Biochemist: The target is an HTH arsR-type domain-containing protein from the Terrabacteria group: MSEWTFLTNHAQVLLCIFRNGRLTAREIAEIVGITERAVQRILDDLENAGYISRFRDGRKNRYEIHQELPMRHPAQRGRAIKDILELLTMPYL

The starting antibody Fv is: VH: EVQLVQSGAEVKKPGESLKISCKGSGYTSTSYVTGWVRQMPGKGLEWMGLIDPSFSTTEYSPSFQGQVTISADKSITTAYLQWSSLKASDTAMYYCARNGILIRERKVSWGQGTLVTVSS VL: DIVMTQTPLSSPVTLGQPASISCRSSQSLLDIFLLEPLSWLQQRPGQPPRLLIYEASNRASGVPDRFSGSGAGTDFTLKISRVEAEDVGVYYCMQTLQLPNTFGGGTKVEIK

Structural biologist: All structures and binding outcomes here are computed predictions, not measurements.

Biochemist: Number each chain sequentially, with H: and L: for the antibody's heavy and light chains and no prefix for the target. For the first step, categorise H:Ile103 to Pro: affinity-enhancing, reducing or neutral.

Structural biologist: Predicted to be affinity-neutral. The isoleucine in CDR-H3 rests against Phe18, whereas proline makes no lasting contact, so that packing seems dispensable. The starting design remains the current lead.

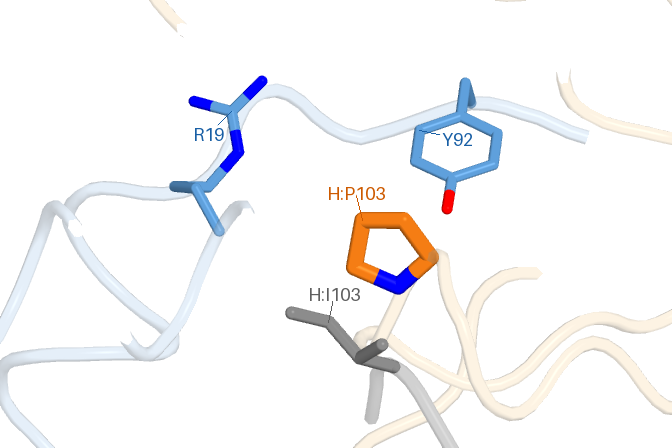
H:Ile103 to Pro, with the old side chain gray, the new one orange, and target residues Arg19 and Tyr92 blue. Here and below, any dashes link polar atoms that lie close in one sampled model; the text follows the consensus of the predictions, so the two can differ.

Biochemist: What is the expected effect of H:Gly35 to Ser?

Structural biologist: Essentially none is expected, so glycine stays. This CDR-H1 position only grazes Leu93. Serine's small side chain reaches it, apparently fitting without adding much.

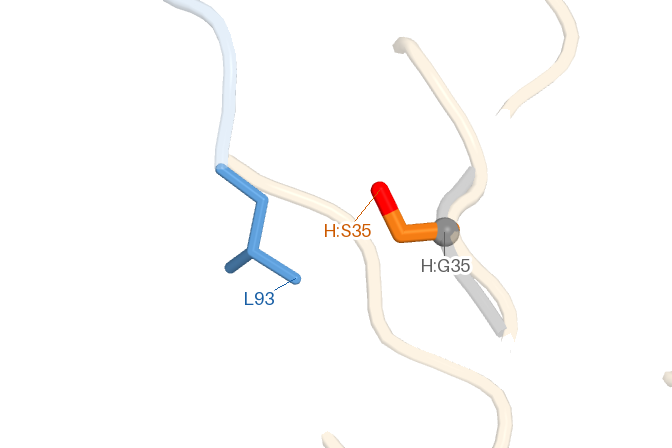
H:Gly35 to Ser, shown with target Leu93.

Biochemist: Does H:Asn99 to Met impair binding?

Structural biologist: Yes, predicted binding is severely impaired. The CDR-H3 asparagine lies against Leu93, and with methionine no reliable binding arrangement emerges. The longer, nonpolar side chain may not fit there.

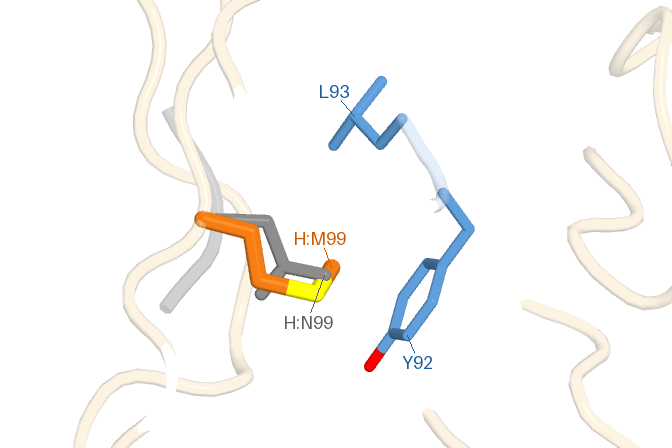
H:Asn99 to Met, shown with target Tyr92 and Leu93.

Biochemist: Does H:Val108 to Phe push affinity up or down?

Structural biologist: Far down, in the prediction. This CDR-H3 valine also touches Leu93. Phenylalanine leaves the antibody's placement uncertain, perhaps because its ring takes space that Leu93 needs.

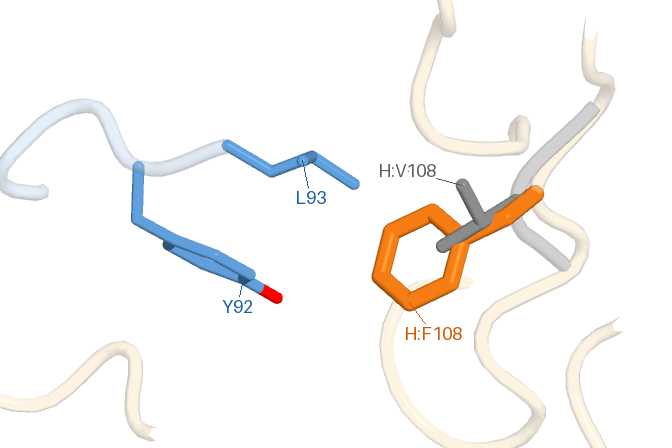
H:Val108 to Phe, shown with target Tyr92 and Leu93.

Biochemist: How would you categorise H:Ile101 to His?

Structural biologist: Affinity-neutral, as modelled. Isoleucine in CDR-H3 leans on Glu86; histidine keeps that contact and adds a hydrogen bond. The bond may only repay the cost of displacing water from both polar groups. Isoleucine stays.

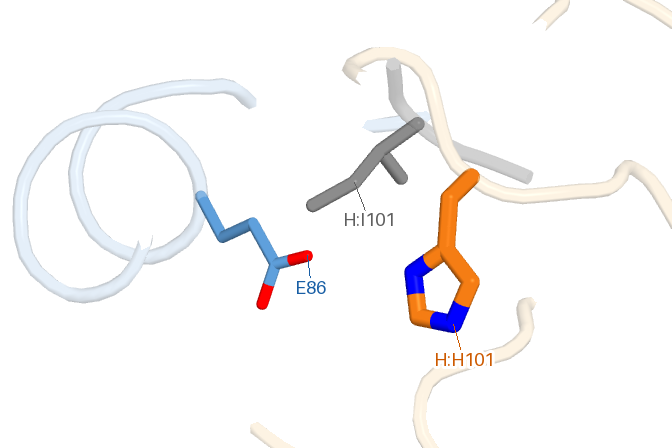
H:Ile101 to His, shown with target Glu86.

Biochemist: What should L:Asn101 to Leu do to binding?

Structural biologist: It is expected to make little difference, and is not kept. In CDR-L3, a hydrogen bond to the Leu93 backbone gives way to nonpolar contact with the same residue, plausibly an even trade.

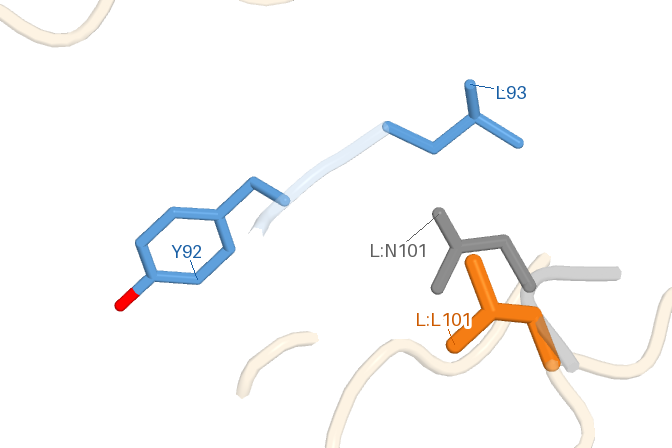
L:Asn101 to Leu, shown with target Tyr92 and Leu93.

Biochemist: Does H:Gly35 to Phe weaken binding?

Structural biologist: Yes, a large loss is predicted. Where glycine skimmed Leu93, phenylalanine yields no convincing complex. Since serine is tolerated, I infer there is room for a small side chain but not an aromatic ring.

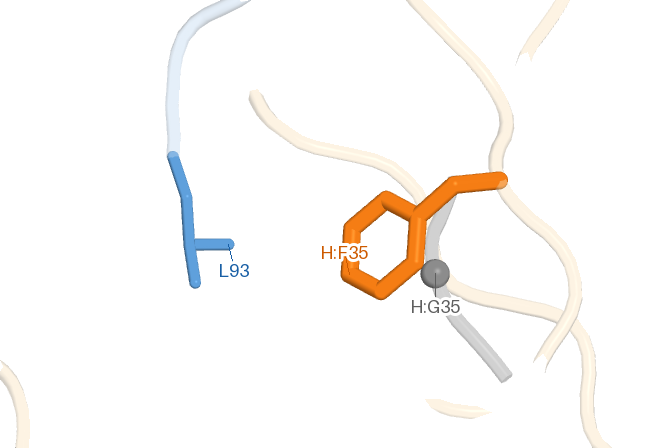
H:Gly35 to Phe, shown with target Leu93.

Biochemist: Which way does L:Asp31 to Glu move affinity?

Structural biologist: Predicted affinity goes sharply down. The CDR-L1 aspartate forms a salt bridge with Arg19, while the glutamate variant cannot be placed with confidence. The charge is unchanged, so the extra methylene probably upsets the local geometry.

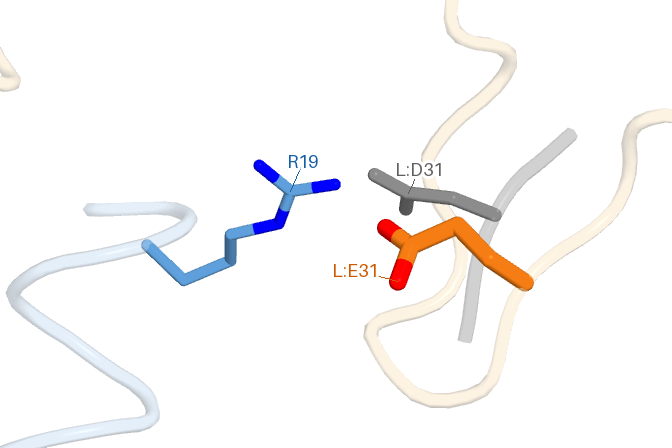
L:Asp31 to Glu, shown with target Arg19.

Biochemist: Categorise the next substitution, L:Phe33 to Asp.

Structural biologist: Strongly affinity-reducing, by prediction. The CDR-L1 ring lies against Cys16 and Arg19, and the residue's backbone hydrogen-bonds to Asn20. Aspartate gives no dependable bound structure; a short, charged group presumably cannot replace that broad nonpolar surface.

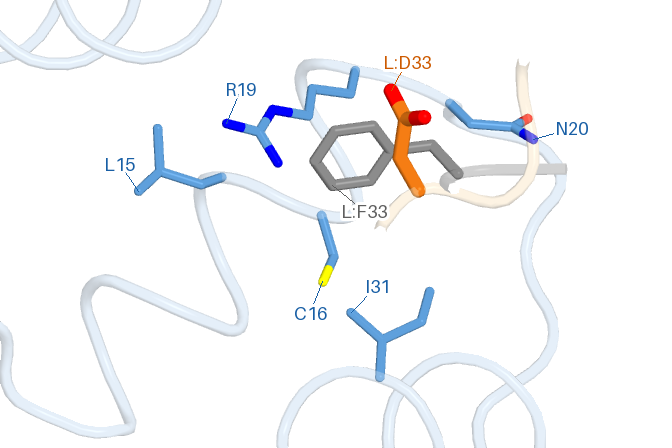
L:Phe33 to Asp, shown with target Leu15, Cys16, Arg19 and Asn20.

Biochemist: What effect is expected from L:Pro37 to Leu?

Structural biologist: It is expected to enhance binding greatly, and this variant becomes the current lead. Neither residue at this CDR-L1 position makes sustained contact with the target, so direct contacts don't explain the gain. Proline restricts the backbone and lacks an amide hydrogen, so replacing it may let the loops settle differently. Elsewhere, H:Asn99 gains a hydrogen bond to the Tyr92 backbone, and H:Asp52 now sits near the similarly charged Glu86.

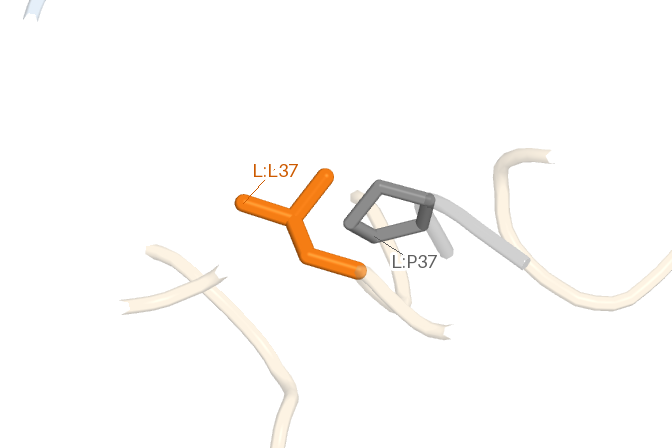
Close-up of L:Pro37 to Leu, with no target residue near enough to draw.

Biochemist: On that background, does H:Asp52 to Arg impair binding?

Structural biologist: No, it improves predicted binding and joins L:Leu37 in the current lead. The CDR-H2 aspartate put negative charge beside Glu86. Arginine instead hydrogen-bonds to the backbones of Glu86 and Thr89 and rests on Pro91, which H:Val33 now touches too. Relief of repulsion and the new contacts probably both help, though this step cannot separate them.

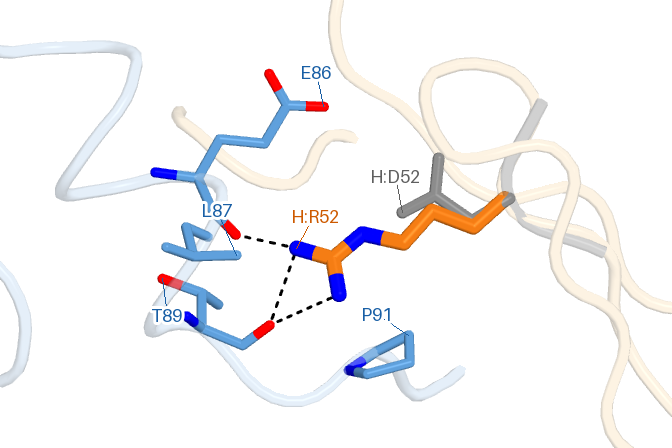
H:Asp52 to Arg, shown with target Glu86, Leu87, Thr89 and Pro91.

Biochemist: Does L:Phe33 to Glu send affinity up or down?

Structural biologist: Down, as computed. Glutamate keeps the Arg19 contact and the backbone bond to Asn20, and adds a salt bridge to Arg19. However, it loses Leu15 and Cys16, which the ring touches in the current lead, and H:Arg106 loses its hydrogen bond to the Leu93 backbone. Together with the aspartate result, this suggests that nonpolar coverage matters more here than charge pairing.

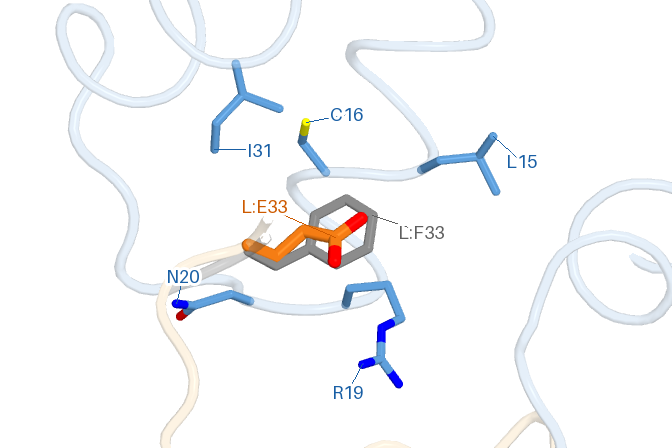
L:Phe33 to Glu, shown with target Leu15, Cys16, Arg19 and Asn20.

Biochemist: Which category fits L:Asn101 to Gln?

Structural biologist: Affinity-neutral, in the prediction. Glutamine preserves the bond to the Leu93 backbone and adds packing against Tyr92 and Leu93, but framework residue H:Trp47 loses touch with Leu93. The changes may cancel, and asparagine stays.

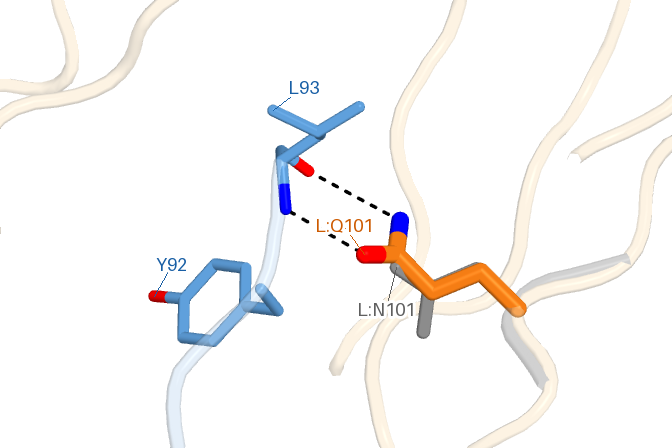
L:Asn101 to Gln, shown with target Tyr92 and Leu93.

Biochemist: Briefly, what do you expect from L:Phe33 to Tyr?

Structural biologist: No appreciable effect on binding is expected, so phenylalanine stays. Tyrosine gives up Leu15 but retains Cys16, Arg19 and the backbone bond to Asn20. Set beside the two acidic substitutions, this points to the ring as the useful feature.

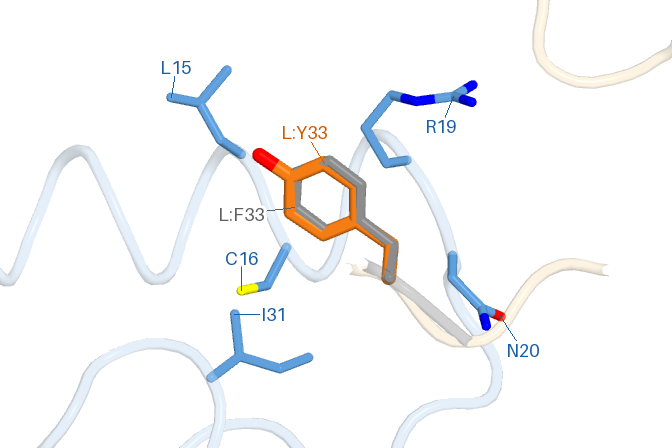
L:Phe33 to Tyr, shown with target Leu15, Cys16, Arg19 and Asn20.

Biochemist: Is binding impaired by L:Leu35 to Tyr?

Structural biologist: Yes, modelled binding is much worse. The CDR-L1 leucine sits against Asn20. Tyrosine does too, adding a hydrogen bond to it, while L:Ile32 gains contact with the target's Ile31. These contacts don't explain the loss, though the larger ring might strain the loop.

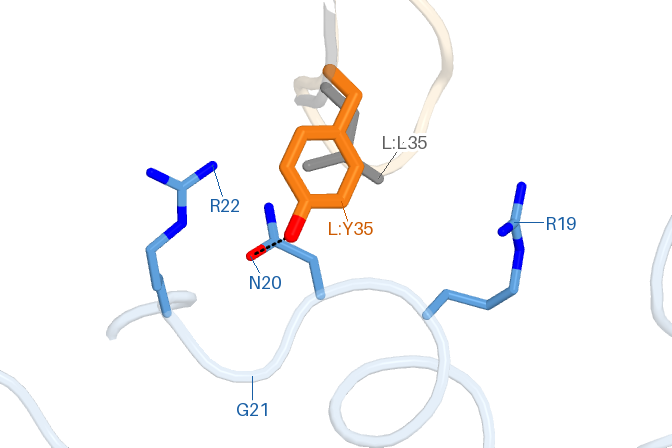
L:Leu35 to Tyr, shown with target Arg19, Asn20, Gly21 and Arg22.

Biochemist: Up or down for H:Arg106 to Ile?

Structural biologist: Neither direction, the prediction suggests. The CDR-H3 arginine lies along Tyr92 and hydrogen-bonds to the Leu93 backbone, whereas isoleucine merely brushes Tyr92. Those interactions appear to contribute little overall, but the current lead keeps arginine.

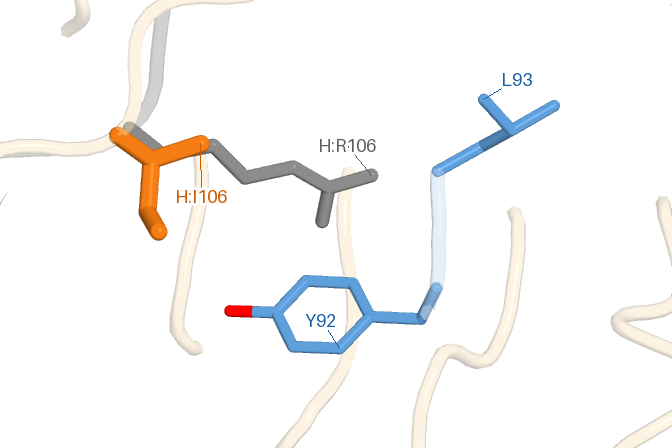
H:Arg106 to Ile, shown with target Tyr92 and Leu93.

Biochemist: How would you classify H:Phe55 to Tyr?

Structural biologist: Computed to be affinity-neutral, and not carried forward. Either CDR-H2 ring covers Glu86 and Leu87, and tyrosine adds a hydrogen bond to the Leu87 backbone. H:Arg52 also gains packing against Glu86, while H:Arg106 loses its bond to Leu93. The shared ring contact may be what counts.

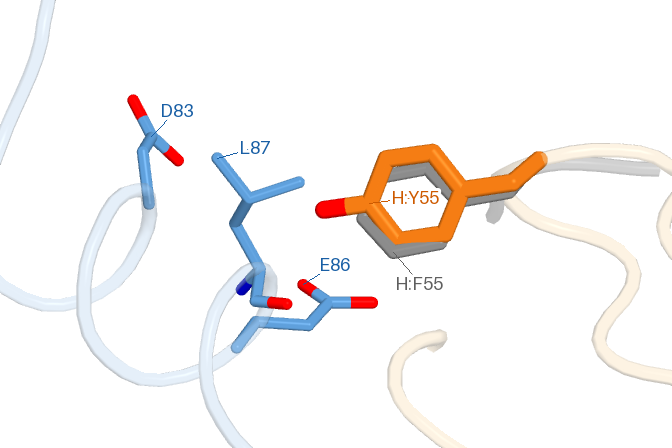
H:Phe55 to Tyr, shown with target Asp83, Glu86 and Leu87.

Biochemist: Which design ranks highest overall?

Structural biologist: The one combining L:Pro37 to Leu with H:Asp52 to Arg, predicted to bind far better than the start, with a confidently modelled interface: VH: EVQLVQSGAEVKKPGESLKISCKGSGYTSTSYVTGWVRQMPGKGLEWMGLIRPSFSTTEYSPSFQGQVTISADKSITTAYLQWSSLKASDTAMYYCARNGILIRERKVSWGQGTLVTVSS VL: DIVMTQTPLSSPVTLGQPASISCRSSQSLLDIFLLELLSWLQQRPGQPPRLLIYEASNRASGVPDRFSGSGAGTDFTLKISRVEAEDVGVYYCMQTLQLPNTFGGGTKVEIK

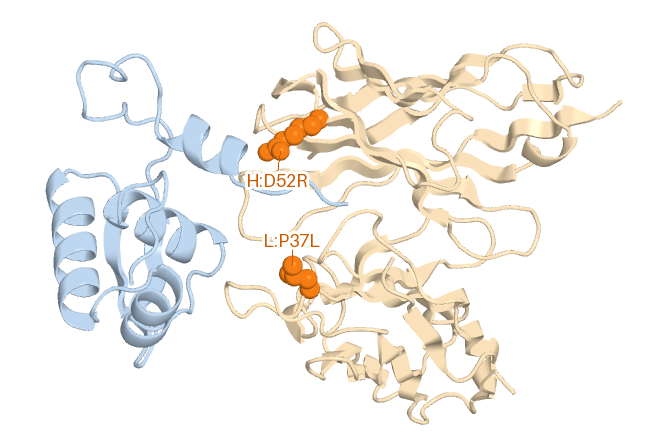
The final complex, with the target pale blue, the binder pale orange, and the substituted L:Leu37 and H:Arg52 side chains as orange spheres.

Biochemist: So what does this target want from a binder?

Structural biologist: The predictions favor a close fit around the end of the target chain, Pro91 to Leu93. That means a small residue at H:35, asparagine at H:99 and compact valine at H:108. Near Glu86, they favor arginine over aspartate at H:52, donating hydrogen bonds to the target backbone, and accept either phenylalanine or tyrosine at H:55.

On the patch from Leu15 to Asn20, they favor short, acidic L:Asp31 paired with Arg19, an aromatic ring at L:33 and leucine at L:35. Leucine at L:37 is strongly preferred to proline, probably for loop shape. H:101, H:103, H:106 and L:101 tolerate the substitutions tried.

They argue against bulky replacements at H:35, H:99, H:108 or L:35, a longer acid at L:31, and negative charge at L:33 or H:52. An added hydrogen bond or salt bridge does not by itself promise better predicted binding.